Tuning an antibody against a bacterial DUF2493 domain-containing protein

We start with an antibody Fv, modelled with its loops resting on a mostly helical face of a bacterial DUF2493 domain-containing protein. Every structure here, and every gain, loss or lack of change, is a computational estimate rather than a measurement.

Here is the target, possibly one domain of the full protein: MTKTVMISGSRSILRLPTEAIESLDRIIDLELPVIIGDATGIDSLVQQYLRSRNYQKVTVYFAAWQGNGKPRNTHGYPTVPVRGSYADRDEQMCSECTYGLAIWDGHSRGTATNIKRVPKTKVIRC

And here is the starting antibody: VH: QVQLQESGPELVKPGASVKISCKASGYNSAGNRLSWVKQSNGKSLEWIGIIYPGVNIMNYNQKFKGKATLTVDQASSTAYMQLNSLTSEDSAVYYCVRNKSARSPLLYWGQGTTLTVSS VL: DIVLTQSPSSIYASLGERVTLTCKASQDIGIYMNWFQQKPGKSPKTLIYRADNLSDGVPSRFSGGGSGQDYSLTISSLEFEDIGIYYCLQTRSYVFTFGGGTRLEIK

Predicted starting complex, target first:
Amino acid sequence: MTKTVMISGSRSILRLPTEAIESLDRIIDLELPVIIGDATGIDSLVQQYLRSRNYQKVTVYFAAWQGNGKPRNTHGYPTVPVRGSYADRDEQMCSECTYGLAIWDGHSRGTATNIKRVPKTKVIRC
Amino acid sequence: QVQLQESGPELVKPGASVKISCKASGYNSAGNRLSWVKQSNGKSLEWIGIIYPGVNIMNYNQKFKGKATLTVDQASSTAYMQLNSLTSEDSAVYYCVRNKSARSPLLYWGQGTTLTVSS
Amino acid sequence: DIVLTQSPSSIYASLGERVTLTCKASQDIGIYMNWFQQKPGKSPKTLIYRADNLSDGVPSRFSGGGSGQDYSLTISSLEFEDIGIYYCLQTRSYVFTFGGGTRLEIK
Repeated sequence: MTKTVMISGSRSILRLPTEAIESLDRIIDLELPVIIGDATGIDSLVQQYLRSRNYQKVTVYFAAWQGNGKPRNTHGYPTVPVRGSYADRDEQMCSECTYGLAIWDGHSRGTATNIKRVPKTKVIRC
Repeated sequence: QVQLQESGPELVKPGASVKISCKASGYNSAGNRLSWVKQSNGKSLEWIGIIYPGVNIMNYNQKFKGKATLTVDQASSTAYMQLNSLTSEDSAVYYCVRNKSARSPLLYWGQGTTLTVSS
Repeated sequence: DIVLTQSPSSIYASLGERVTLTCKASQDIGIYMNWFQQKPGKSPKTLIYRADNLSDGVPSRFSGGGSGQDYSLTISSLEFEDIGIYYCLQTRSYVFTFGGGTRLEIK
């Protein structure tokens, strides 16, 4: 059974904290598949870091409103469109993953919701 | 295969600054992490900090914040460490240390740069 | 910071002997133990990475082992060229830290 990690976080965060880098390094070493969103902030920073490590097992999910959306930040990773809102995208991601890694400002509601939906989530509070 | 060539020995006066270079040669330069290590008295080893060139992320040992500044020139594949406000305690051999590749944890060491701070 | 305690500080051993060096970490570092050798007047050379993986070009008489907080480097049959100082290094968490070294000498 493949163990998939959903990575999520706040758009307000502009630098990856040291604990996040350490967690990402462990994900890479364990070769765990990653699913992640296409937002600015944590989504983009994590994608950038994983790309810099030449890590290939990453899929970027984006909201495709009535089939018309385009992904925002992907850093060259394969994408999965999810019909509906960003909330629908996050719900699908939460249902597909085994573990969560959340890099959270303590305030963003989307990240808070994802944390509640995925019981095996490591939360890195900034 | 990767080789690390550091700049040559430095003899400097207290209060000055010095910039030590580390040039990586070989193919696999993207996404490589590069660290600096201080070896005092031929024994004691201390990790100074690490730089991730592709994403401009740096982590410093708190002991060396304000003392050391790490930079990379991607165009020349050269990493630099600047040491400021030098004292005799900064006299040491400084090594650059780099992963073999973006995915490999295997560390390669430079030949070392001897810094002597003497009045 | 994670403290690495190497023991013994010095080993005096005969050619052909089996030699074991120890490195104890102050907390669990998993697979993130590294060993390197520094011969007199030379730069360090990595022998072992990820606790038990032999670096390219390192003789098979070297092996690494351990997990959690207790790690070892073993030389199955000591050779004259093995004289030097051996260091452990953890790369699990920043700041990365080194052991104090074990000096290996021939009787």

H: and L: mark the antibody's heavy and light chains, and residues without a prefix belong to the target. Numbering runs sequentially along each chain.

In CDR-H2, H:Y52 lies against Y49, H:V55 against Q48 and Y49, and H:I57 against I21, while H:N59 hydrogen-bonds to T18. From CDR-H1, H:R33 leans on R53 despite their shared positive charge. In CDR-H3, the backbone of H:A102 bonds to R53, and H:R103 stretches across I28, R53, N54 and Y55 to form a salt bridge with E31. On the light side, L:Y32 and L:R50 meet D29, L:R92 sits against R26, and L:Y94 covers T18 and E22. This design is our first baseline, the running best against which each trial is judged.

Trial 1 makes the swap L:Y94H, which is predicted to be very harmful. This CDR-L3 tyrosine rests on T18 and E22, with a backbone hydrogen bond to E22. Histidine offers a smaller, more polar ring, but the variant cannot be placed reliably on the target, so the cause stays open.

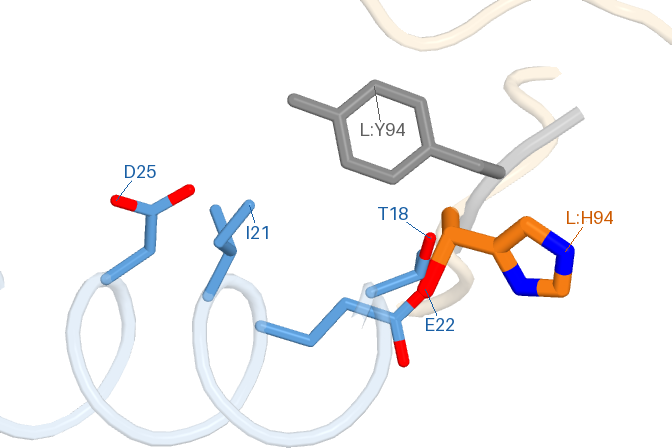
The swap L:Y94H, with the old side chain gray, the new one orange, and target residues T18, I21, E22 and D25 blue. These views use one predicted model apiece and draw its polar contacts as dashes; the text follows the consensus of the predictions, so the two can differ.

Trial 2 combines H:R103N + L:Y32H + L:Y94D, and the prediction is that this does great harm. No dependable binding mode emerges. Asparagine lacks the arginine's reach toward E31, histidine may miss the tyrosine's bond to D29, and aspartate would bring negative charge near E22. Any of these could contribute.

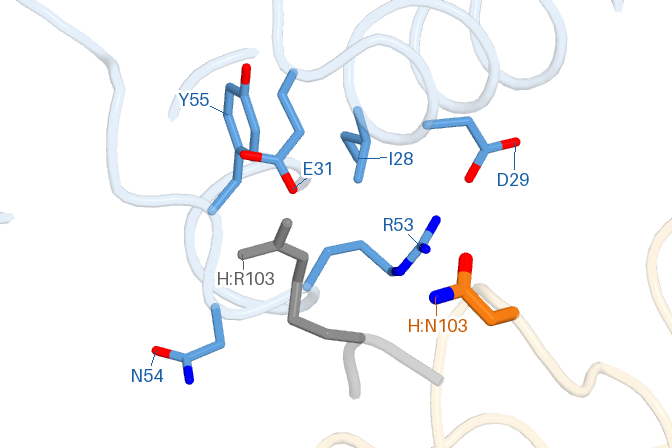
H:R103N, laid onto the earlier design's pose, near I28, E31, R53, N54 and Y55.

Trial 3, H:S29Y + L:S93R + L:Y94H, is predicted to be helpful. In CDR-L3, L:S93 only grazes E22 and R26, whereas the new arginine lies along E22 and forms a salt bridge with it, though it also approaches the positive K122. L:H94 keeps the tyrosine's contacts, and position H:29 in CDR-H1 has no lasting contact before or after. Two hydrogen bonds disappear, from H:R103 to the N54 backbone and from the L:R92 backbone to R26.

Notice that a swap predicted to be very harmful alone is accommodated in company. The new salt bridge is a plausible reason, but no variant isolates it. All three swaps enter the baseline.

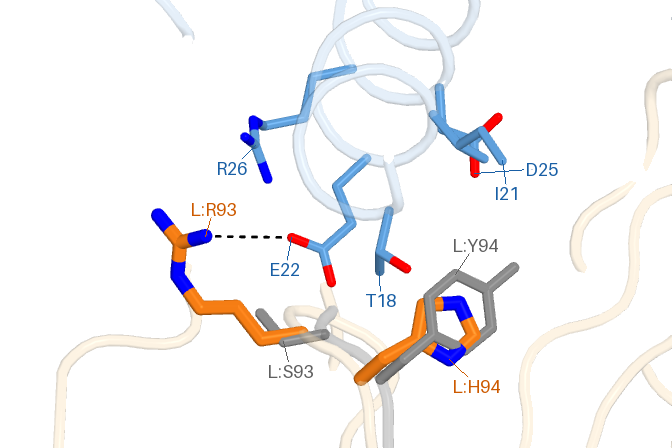
L:S93R + L:Y94H beside T18, I21, E22, D25 and R26.

Trial 4 is H:R33K, and it comes out as very harmful in the prediction. The arginine lies against R53, while the lysine variant has no trustworthy placement. Both side chains are positive, so shape may be what counts: arginines can stack their flat guanidinium groups, and lysine has no such group.

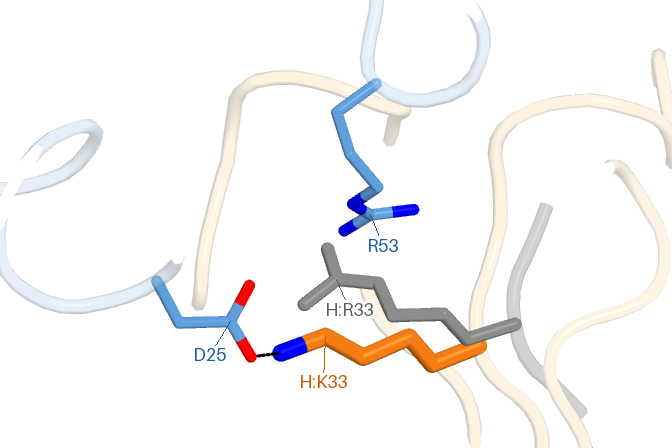
H:R33K with D25 and R53.

In trial 5 we have H:G31S + H:Y52S + H:I57F, a set predicted to be strongly harmful. In the baseline, H:G31 of CDR-H1 brushes S52, H:Y52 meets Y49 and H:I57 meets I21. The variant's contacts are uncertain. Losing a ring beside Y49 or crowding I21 could each be costly, but we cannot separate the swaps.

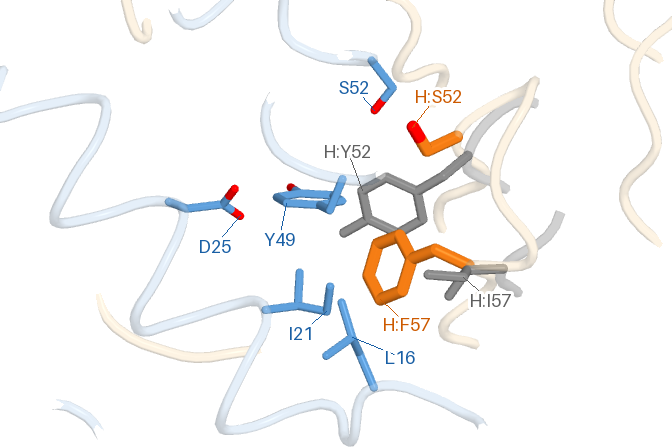
H:Y52S + H:I57F among L16, I21, D25, Y49 and S52.

Trial 6 brings H:R103G + L:Y32W + L:R92E, with a very harmful predicted effect. Glutamate might seem a better neighbor for R26 than arginine is. However, glycine removes the whole side chain spanning I28 and Y55, and tryptophan lacks the hydroxyl that probably bonds to D29. Without a credible model of the complex, the glutamate's own effect remains unknown.

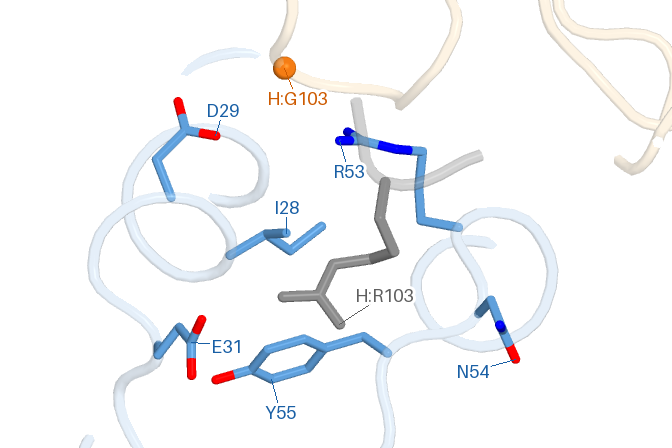
H:R103G, superimposed on the earlier design's pose, with I28, E31, R53, N54 and Y55.

Trial 7 is the single swap H:N59L, predicted to be helpful. The asparagine's hydrogen bond to T18 gives way to leucine packing against I21, which H:I57 also touches. Elsewhere, H:R103 regains its bond to the N54 backbone. A surface hydrogen bond competes with water, so covering a hydrophobic side chain may well be worth more here. We carry the leucine forward.

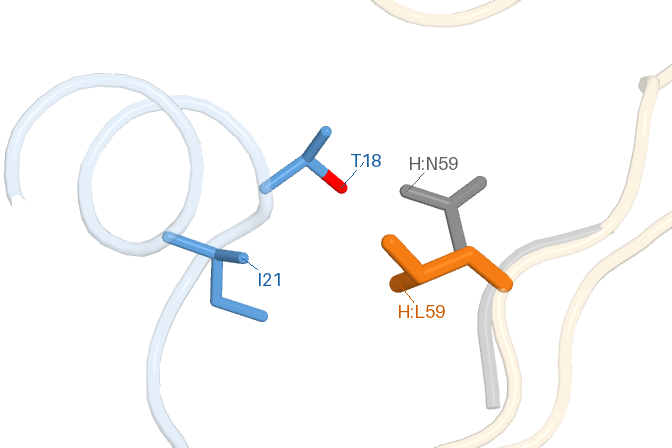
H:N59L next to T18 and I21.

For trial 8, L:R50H, the computed effect is helpful. This CDR-L2 arginine forms a salt bridge with D29 in the starting design, but in the current baseline it has no stable partner on the target. Histidine only skims D29, so the contacts do not really explain the gain. The swap joins the baseline.

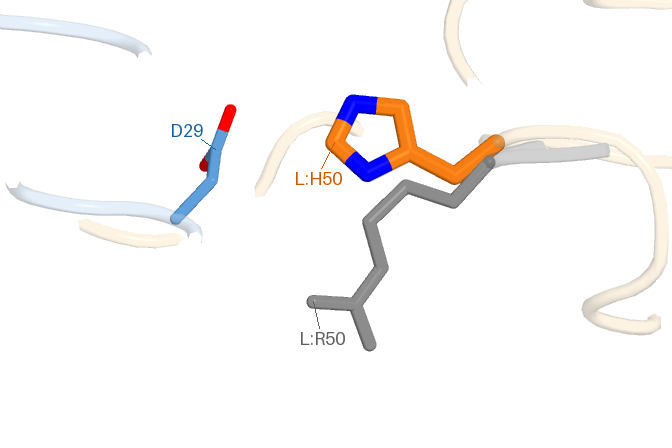
L:R50H alongside D29.

Trial 9 joins H:G31N + H:N99S + H:R103G and is predicted to be severely harmful. H:G31 hardly reaches S52, and H:N99 in CDR-H3 makes no consistent contact. H:R103 by now shows neither its salt bridge nor its hydrogen bond, but still covers I28, R53, N54 and Y55. Stripping away that cover is the natural suspect, though the swaps come together and the variant finds no convincing fit.

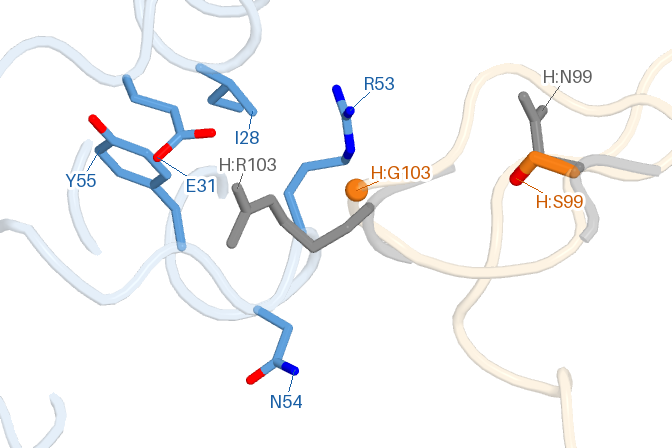
H:N99S + H:R103G, laid onto the earlier design's pose, near I28, E31, R53, N54 and Y55.

Trial 10 tries H:R103L, which is predicted to be harmless, leaving things about level. Leucine gives up I28 but still lies against R53, N54 and Y55. This suggests that the position now contributes mainly through packing and can do without a positive charge. With no clear gain, the baseline keeps arginine.

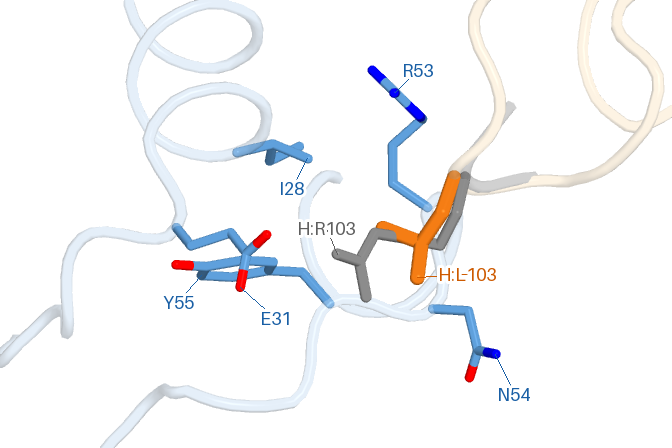
H:R103L with I28, E31, R53, N54 and Y55.

Trial 11 applies H:R33K to the present baseline, and the prediction is very harmful. This time we can inspect the contacts. Lysine forms a salt bridge with D25 and stops packing against R53, while staying near its positive charge. That fits the idea that arginine's shape matters here, and shows that a new salt bridge need not improve a design.

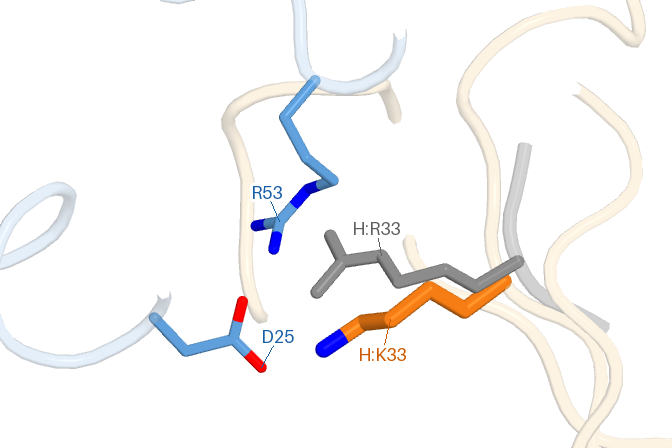
H:R33K shown with D25 and R53.

Trial 12, H:R103Y, is computed to be harmful. Tyrosine touches I28 and Y55 and makes a backbone hydrogen bond to R53, but no longer packs against R53 or N54. H:L59 also loses I21. Since leucine keeps R53 and N54 and holds level, a rigid ring may follow this surface less well than an aliphatic chain.

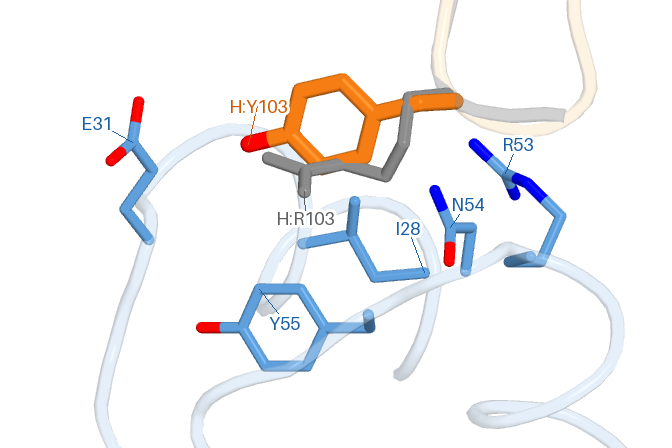
H:R103Y amid I28, E31, R53, N54 and Y55.

In trial 13 the swap is L:Y32Q, and the predicted harm is large. The CDR-L1 tyrosine both rests on D29 and hydrogen-bonds to it, whereas glutamine merely grazes R26. The changes spread: H:R103 loses its packing with R53 and N54, and L:R93 its packing with E22. H:G31 gains a backbone bond to R53, and H:R33 gains packing and a salt bridge with D25, evidently without compensating. The tyrosine may help hold the whole interface in register.

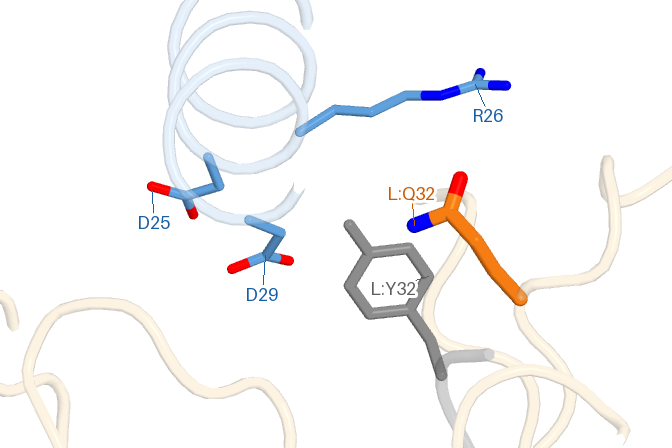
L:Y32Q near D25, R26 and D29.

Trial 14 introduces H:V55H, predicted to be highly harmful. Valine nestles against Q48 and Y49, and with histidine there the antibody has no well-defined position. A larger, more polar ring probably fits poorly where a compact hydrophobic group meets the helix.

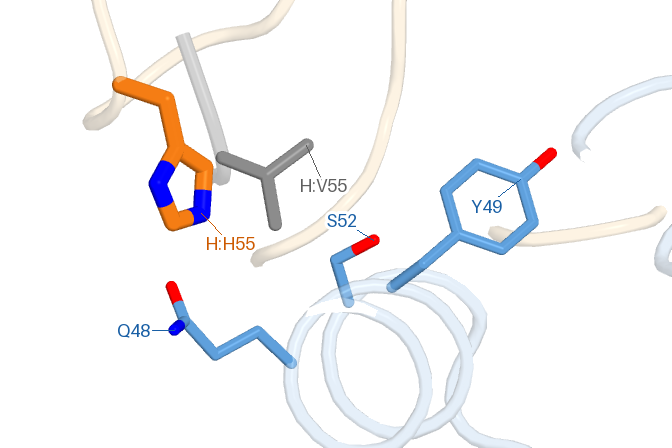
H:V55H, placed on the earlier design's pose, beside Q48, Y49 and S52.

Trial 15 makes H:G31R + H:R33Y + H:R103P, and together they are predicted to be very harmful. Both arginines that lie against R53 are replaced, a bulky charged residue arrives near S52, and proline may bend CDR-H3. The modelled complex is too uncertain to say which matters most.

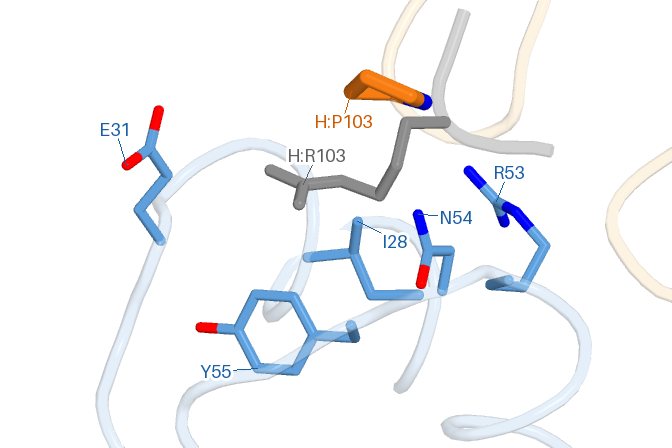
H:R103P, overlaid on the earlier design's pose, with I28, E31, R53, N54 and Y55.

The best design overall is therefore the baseline from trial 8, carrying H:S29Y + H:N59L + L:R50H + L:S93R + L:Y94H. It is predicted to be far better than the start, and its interface is modelled with confidence.

Here is its sequence: VH: QVQLQESGPELVKPGASVKISCKASGYNYAGNRLSWVKQSNGKSLEWIGIIYPGVNIMLYNQKFKGKATLTVDQASSTAYMQLNSLTSEDSAVYYCVRNKSARSPLLYWGQGTTLTVSS VL: DIVLTQSPSSIYASLGERVTLTCKASQDIGIYMNWFQQKPGKSPKTLIYHADNLSDGVPSRFSGGGSGQDYSLTISSLEFEDIGIYYCLQTRRHVFTFGGGTRLEIK

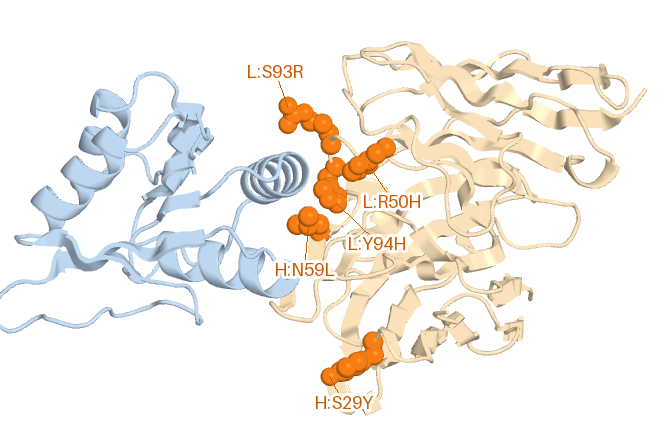
The whole final complex, with the target pale blue, the antibody pale orange, and side chains that differ from the start as orange spheres.

So what does this target want from a binder? The predictions favor hydrophobic cover over I21, Q48 and Y49, supplied by H:I57, H:L59, a compact H:V55 and the ring of H:Y52. At the acidic residues they favor tyrosine at L:32, packing and bonding with D29, and probably arginine at L:93, pairing with E22. Around R53 they favor arginine at H:33 and a side chain with aliphatic reach at H:103, either arginine or leucine. They also prefer histidine to arginine at L:50, for unclear reasons.

They argue against lysine at H:33, histidine at H:55, glutamine at L:32, tyrosine at H:103, and histidine at L:94 without its companion swaps. Glycine, asparagine and proline at H:103 look risky too, though they appear only in combinations. Above all, the predictions favor keeping the packing around R53 and D29 over trading it for a new salt bridge.